# Side-chain swaps in a minibinder against a DUF3168 protein

The target is a DUF3168 domain-containing protein from Hyphomicrobiales.

Target sequence: MTHAAFALQKAVYALLSGDADLTSLTGGPRVHDGPPRDAPVPFVALDPVVTRNADGDIAPIEEHSLTLAVLSRAGGKREVYAITERIVALLHDADLALDGHRLVGLRAERQEVRQLADKKSFRGDLRFRAVTEPLV

Starting binder: GYEELLRELDDYAKKLSKDATKAIRAIQRVIRQPGKKPSIRTLEVAFDFYFADPRIGPEERRAARRFFRRAMRRLRAAQ

Predicted complex (target, then binder):
Amino acid sequence: MTHAAFALQKAVYALLSGDADLTSLTGGPRVHDGPPRDAPVPFVALDPVVTRNADGDIAPIEEHSLTLAVLSRAGGKREVYAITERIVALLHDADLALDGHRLVGLRAERQEVRQLADKKSFRGDLRFRAVTEPLV
Amino acid sequence: GYEELLRELDDYAKKLSKDATKAIRAIQRVIRQPGKKPSIRTLEVAFDFYFADPRIGPEERRAARRFFRRAMRRLRAAQ
């Protein structure tokens, strides 16, 4: 039995890491499960999926929050914006095959880009909402 | 059945704003997923999910909900 959060994270990781345009924007295989310790920038890090049981006593529909961070150090916000825009284009309303689950919907909810305290790094934070239903 | 629902959704989308049309297309994608068809409950959840988009005006959302409720009644009757 595969948990919906794991199925979702696996599908999202596969989609992002397999996208040639995103890989070109990051200059290599730069999608990570969780924050990397000493990874070259720019990179994309996926936070653990947070799951809530959807309100309903019969249907096991679940709601998930998926958060991604983009780290960039390229003299301005252009790089972090390009990467975040590609991630949103790939994930918003995506039709992903999940092991043992139906993806009912996946939506971008929030995007934020900010300069970090070192004045040289830029961070993009992306939050997505997903709804899933088990297939069996 | 579900083929009739897909056609009803196509027809209704002709009357909608761009953002509401995208919501209808997303619901159609759920219906077209391979394997088991979604239950009426799942379709109701999908409607709520996609029509929560704040770019869709409240009057358009209300009208779309009335349409969708009728479409779900027709689907239920066909099963």

All structures and binding effects described here are inferred by computation, not observed.

## Trial 1

What does K37R do in the binder's loop after helix 2? It is expected to leave affinity about the same. Lysine and arginine are both positive, and each only grazes the target's Arg102, so the starting binder remains the working design.

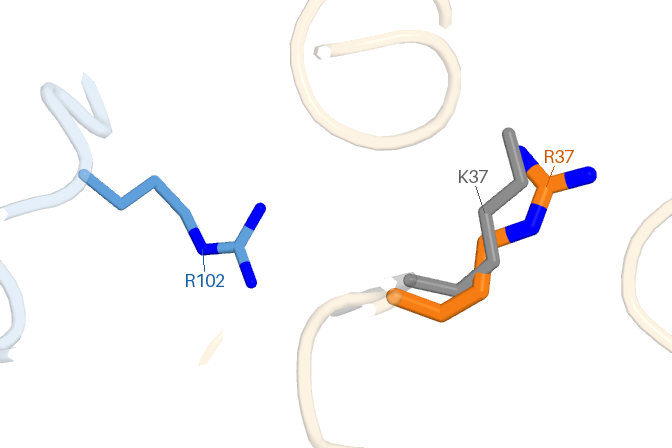
K37R beside Arg102, with the old side chain in gray, the new one in orange and the target in blue. In every panel, a dashed line is a polar contact in that particular model; some don't hold up in repeat predictions, and the text doesn't count them.

## Trial 2

How does R41Q fare in helix 3? The calculation is indifferent, and the swap is dropped. Arg41 brushes the target's Asp55, Ala59 and Ile61, while glutamine rests against Ile61. The positive charge seems dispensable here.

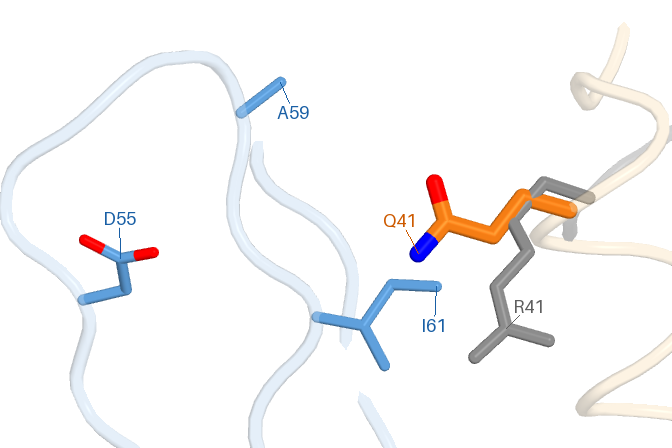
R41Q with the target's Asp55, Ala59 and Ile61.

## Trial 3

What follows from A46K, also in helix 3? This swap is expected to hurt badly and is discarded. Ala46 lightly touches the target's Val104, and with lysine no reliable complex emerges. A long, charged side chain probably cannot fit beside this nonpolar patch.

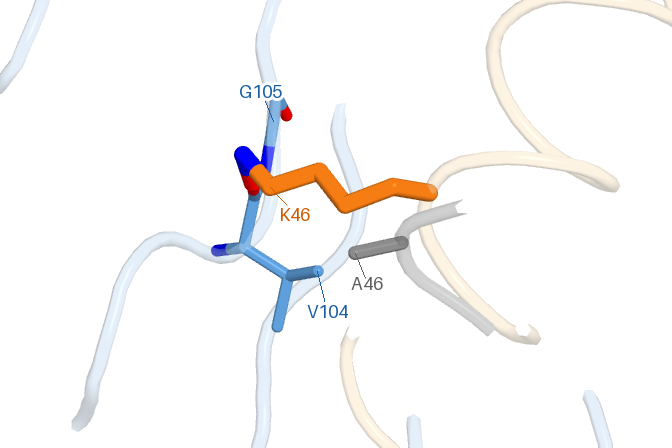
A46K with the target's Val104 and Gly105.

## Trial 4

What about an aromatic ring at position 41, with R41Y? No real change in affinity is expected, so arginine stays. Going beyond arginine's light touches, tyrosine hydrogen-bonds to the target's Asp55 and lies against Ile58, Ala59 and Ile61. Meanwhile, the target's Arg107 gains a salt bridge to binder Asp53 but loses its hydrogen bond to the backbone of binder Phe49. The gains and loss may cancel.

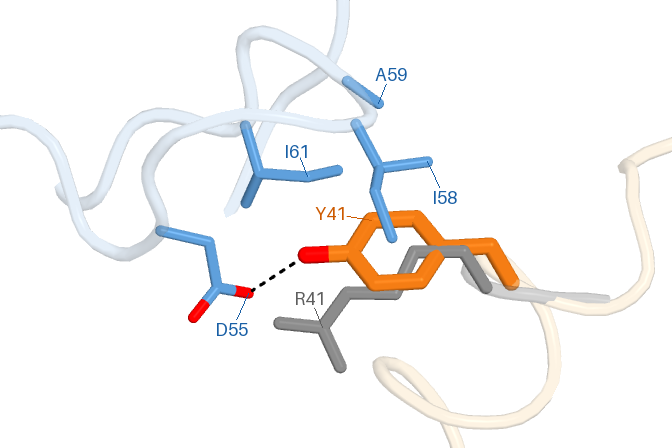
R41Y with the target's Asp55, Ile58, Ala59 and Ile61.

## Trial 5

How does the loop swap K36R affect the design? It is expected to enhance affinity and joins the working design. Lys36 hydrogen-bonds to the target's Arg102 through its backbone. Arginine keeps that bond, adding a salt bridge to the target's Glu133 and a hydrogen bond to the backbone of Pro134. Its longer reach and forked tip probably let it serve both partners.

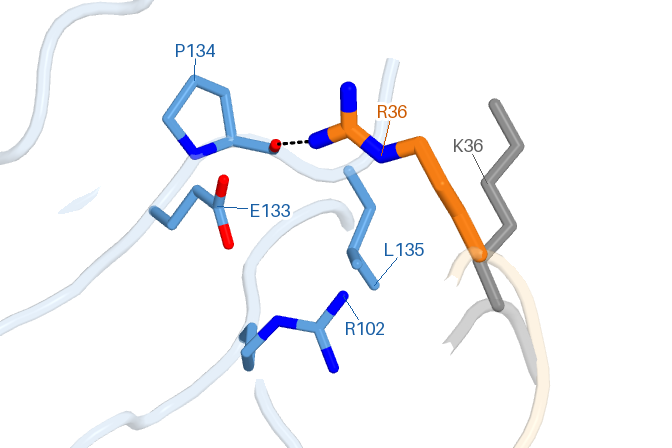
K36R with the target's Arg102, Glu133, Pro134 and Leu135.

## Trial 6

What happens with V30D + T42H, in helices 2 and 3? The pair is strongly disfavored by the calculation and is dropped. Binder Val30 had packed against the target's Val104, and binder Thr42 had touched and hydrogen-bonded to the target's Glu133. Now the binder finds no dependable placement. Burying a charge at 30 or crowding position 42 could each be responsible.

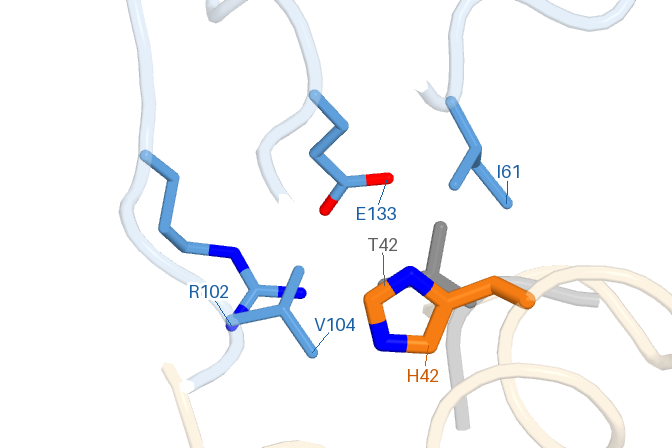
T42H, from V30D + T42H, with the target's Ile61, Arg102, Val104 and Glu133.

## Trial 7

What is the effect of R29F in helix 2? It is expected to reduce affinity sharply, so Arg29 stays. In the working design, arginine only skims the target's Asp93, whereas phenylalanine leans on Asp95. Binder Arg36 gains a hydrogen bond to the target's Leu135 backbone, but binder Gln33 loses its bond to Arg102. That loss may matter, as may removing a positive charge near two aspartates.

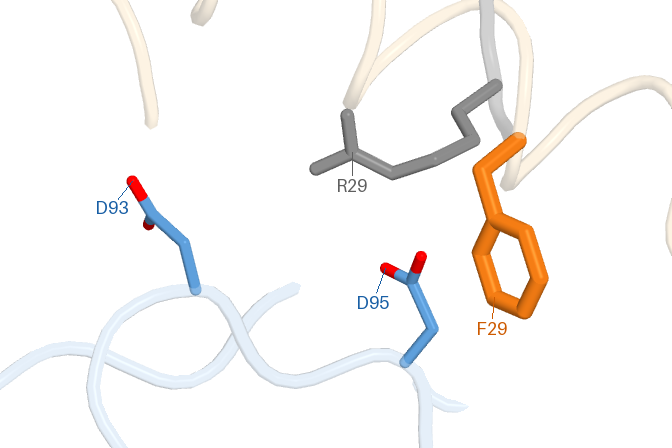
R29F with the target's Asp93 and Asp95.

## Trial 8

How does Y50H + G57S fare, in helix 3 and the loop beyond? The pair is expected to help greatly, and both swaps enter the working design. Histidine keeps tyrosine's hydrogen bond to the backbone of the target's Val104 but gives up its packing on Val104 and Gly105. Neither glycine nor serine at 57 touches the target consistently. The contacts do not explain the gain, and this trial alone cannot assign the credit.

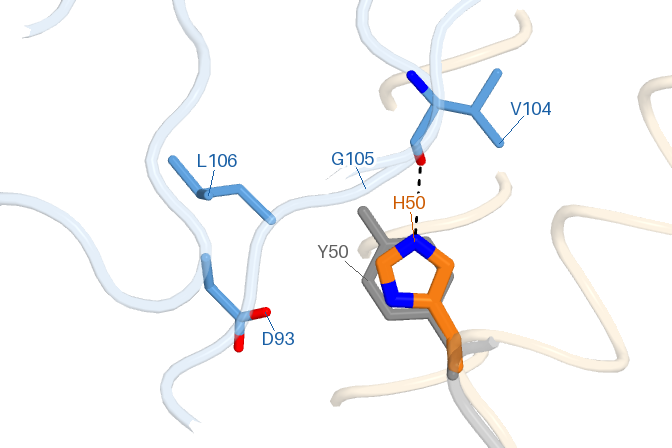
Y50H, from Y50H + G57S, with the target's Asp93, Val104, Gly105 and Leu106.

## Trial 9

What does H50Y do while Ser57 stays in place? The reversal is expected to hurt severely, so histidine is retained. Both residues hydrogen-bond to the target's Val104 backbone, and tyrosine also packs on Gly105. This isolates His50 as important, although Ser57 remains untested on its own. Perhaps the smaller ring makes the same bond with less strain.

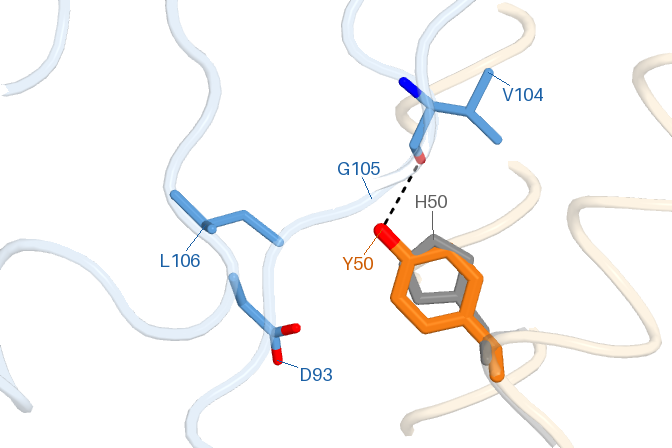
H50Y with the target's Asp93, Val104, Gly105 and Leu106.

## Trial 10

How does the interface respond to V30W in helix 2? The calculation strongly disfavors it, and valine stays. Tryptophan extends valine's contact with the target's Val104 to Arg102, and binder Thr42 now meets Ile61. However, binder Gln33 loses its hydrogen bonds to Arg102 and the Leu103 backbone, and binder Pro38 comes off Arg102. The bulky ring appears to displace the neighboring loop.

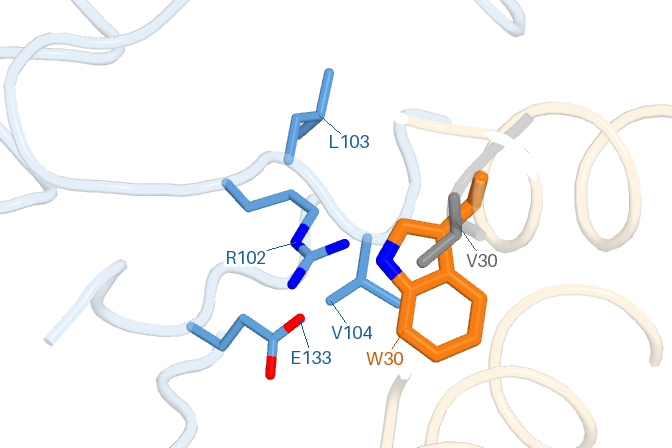
V30W with the target's Arg102, Leu103, Val104 and Glu133.

## Trial 11

What comes of Q33M + F49I, in the loop and helix 3? Together they are expected to reduce affinity, and neither is kept. Methionine still lies against the target's Arg102 but lacks glutamine's hydrogen bonds to it and to the Leu103 backbone. Isoleucine preserves phenylalanine's backbone bond to the target's Arg107 and its packing on Gly105, Arg107, Arg129 and Val131, but misses Leu106. New contacts from binder Arg29 to Asp95 and binder Thr42 to Val104 evidently do not compensate. Either swap could be to blame.

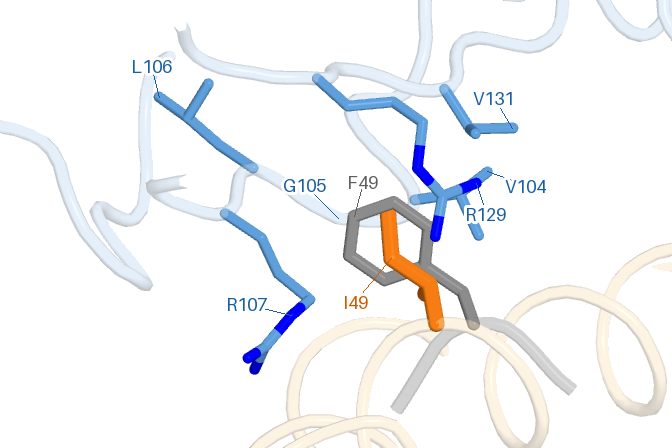
F49I, from Q33M + F49I, with the target's Val104, Gly105, Leu106, Arg107, Arg129 and Val131.

## Trial 12

What about a larger ring, with F49W? This swap is expected to hurt and is set aside. Tryptophan retains all of phenylalanine's contacts and also reaches the target's Ala130, while binder Arg29 settles against Asp95. No lost contact explains the result, though phenylalanine may simply match the surface better.

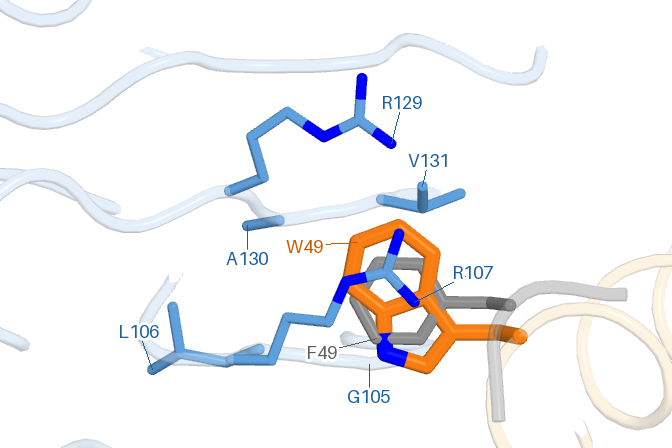
F49W with the target's Gly105, Leu106, Arg107, Arg129, Ala130 and Val131.

## Trial 13

What does T42K do in helix 3? A large drop in affinity is expected, so the working design is unchanged. Threonine sits against the target's Glu133 and hydrogen-bonds to it, while lysine leaves no trustworthy binding pose. Although its charge complements glutamate, lysine is probably too long for the space.

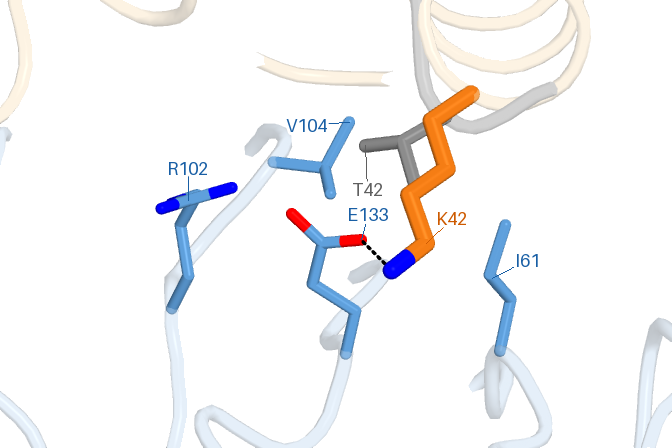
T42K with the target's Ile61, Arg102, Val104 and Glu133.

## Trial 14

How does S39P fare just before helix 3? It is expected to make little difference and is not adopted. Serine grazes the target's Glu133, and proline rests more fully against it. Proline often fits at the start of a helix, which may explain the tolerance.

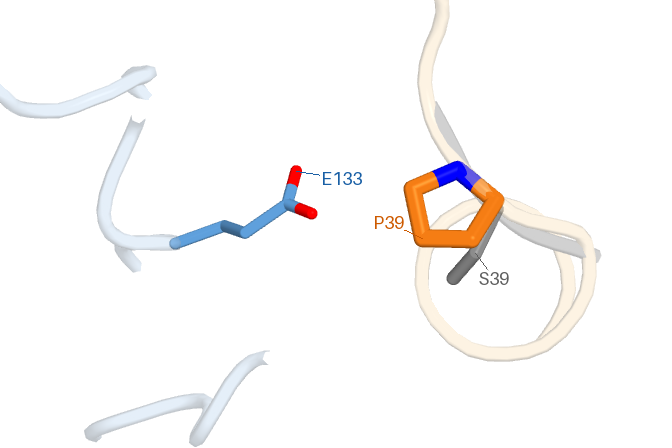
S39P with the target's Glu133.

## Trial 15

What happens with V30I + T42H? The calculation weighs heavily against the pair, and both are dropped. No convincing complex forms to replace the contacts of binder Val30 with the target's Val104 and binder Thr42 with Glu133. Isoleucine is a mild change, and every design with a larger residue at 42 has lost its pose. Histidine is therefore the likelier cause, though neither swap is tested alone.

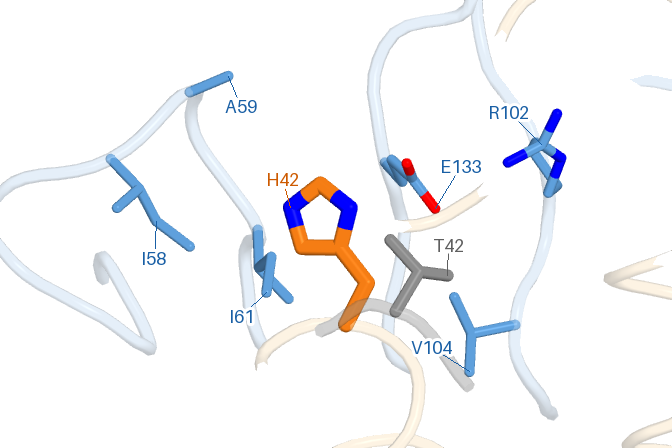
T42H, from V30I + T42H, with the target's Ile58, Ala59, Ile61, Arg102, Val104 and Glu133.

## Trial 16

What is the effect of A26L in helix 2? Leucine is expected to enhance affinity and enters the working design. Alanine has no lasting target contact, whereas leucine reaches the target's Asp93. Binder Lys22 also gains a salt bridge to Asp93, and binder Arg29 hydrogen-bonds to the backbones of Asp93 and Ala94. Leucine may fill a gap and steady the helix against this target loop.

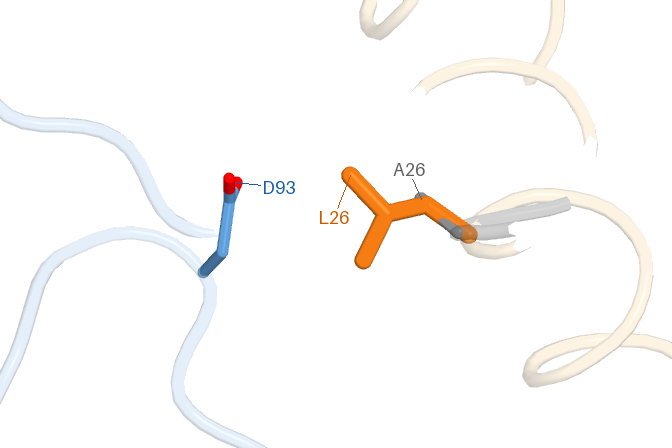
A26L with the target's Asp93.

## Trial 17

How does the loop swap P38D fare? It is expected to hurt considerably, and proline stays. Pro38 packs on the target's Arg102, but aspartate makes no stable target contact despite its complementary charge. Binder Gln33 also loses its hydrogen bond to Arg102. Proline's rigid ring probably holds the loop in shape.

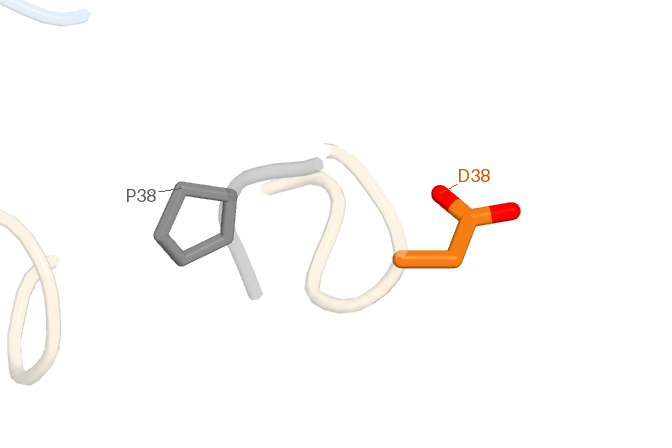
P38D, with the old binder laid onto the new pose and no target residue near enough to draw.

## Trial 18

What does a small polar residue do at position 49, with F49S? It is disfavored by the calculation and is not kept. Phenylalanine's broad packing and backbone hydrogen bond give way to faint touches on the target's Gly105, Arg107 and Val131. Binder Asp53 gains a salt bridge to Arg107, but binder Arg55 brings a like charge close to it. Serine presumably leaves too much of this surface uncovered.

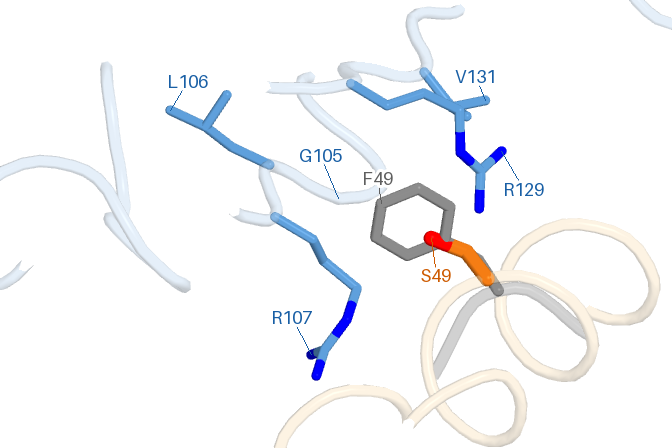
F49S with the target's Gly105, Leu106, Arg107, Arg129 and Val131.

## What this target wants from a binder

The best design carries A26L + K36R + Y50H + G57S. It is strongly favored over the start by the calculation, and its interface is predicted with confidence.

Final binder: GYEELLRELDDYAKKLSKDATKAIRLIQRVIRQPGRKPSIRTLEVAFDFHFADPRISPEERRAARRFFRRAMRRLRAAQ

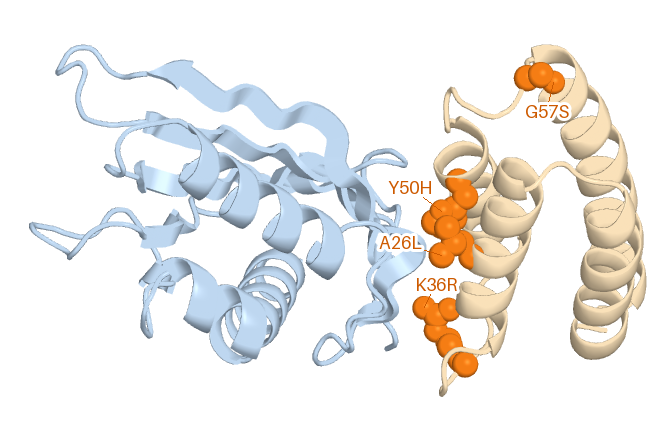
The final complex, with the target in pale blue, the binder in pale orange and side chains that differ from the start as orange spheres.

Along the target's strands, the predictions favor a close fit. Binder Phe49 covers Gly105 through Arg107, Arg129 and Val131, while His50 bonds to the Val104 backbone. Compact binder residues suit the center: Val30 and Ala46 by Val104, Thr42 at Glu133, and Val45, never varied, on Ile61.

Around this core, they favor positive binder residues facing acidic target residues: Arg36 at Glu133, and Lys22 and Arg29 at Asp93 and Asp95, with nonpolar Leu26 alongside. The binder's Gln33 and Pro38 appear to secure the target's Arg102. Binder positions 37, 39 and 41 tolerate the swaps tried.

The predictions argue against bulk at binder positions 30, 42 and 46, phenylalanine at 29, aspartate at 38, tyrosine at 50, and tryptophan or serine at 49. Extra contacts or opposite charges are not enough, and seem to help only where the side chain fits without disturbing its neighbors.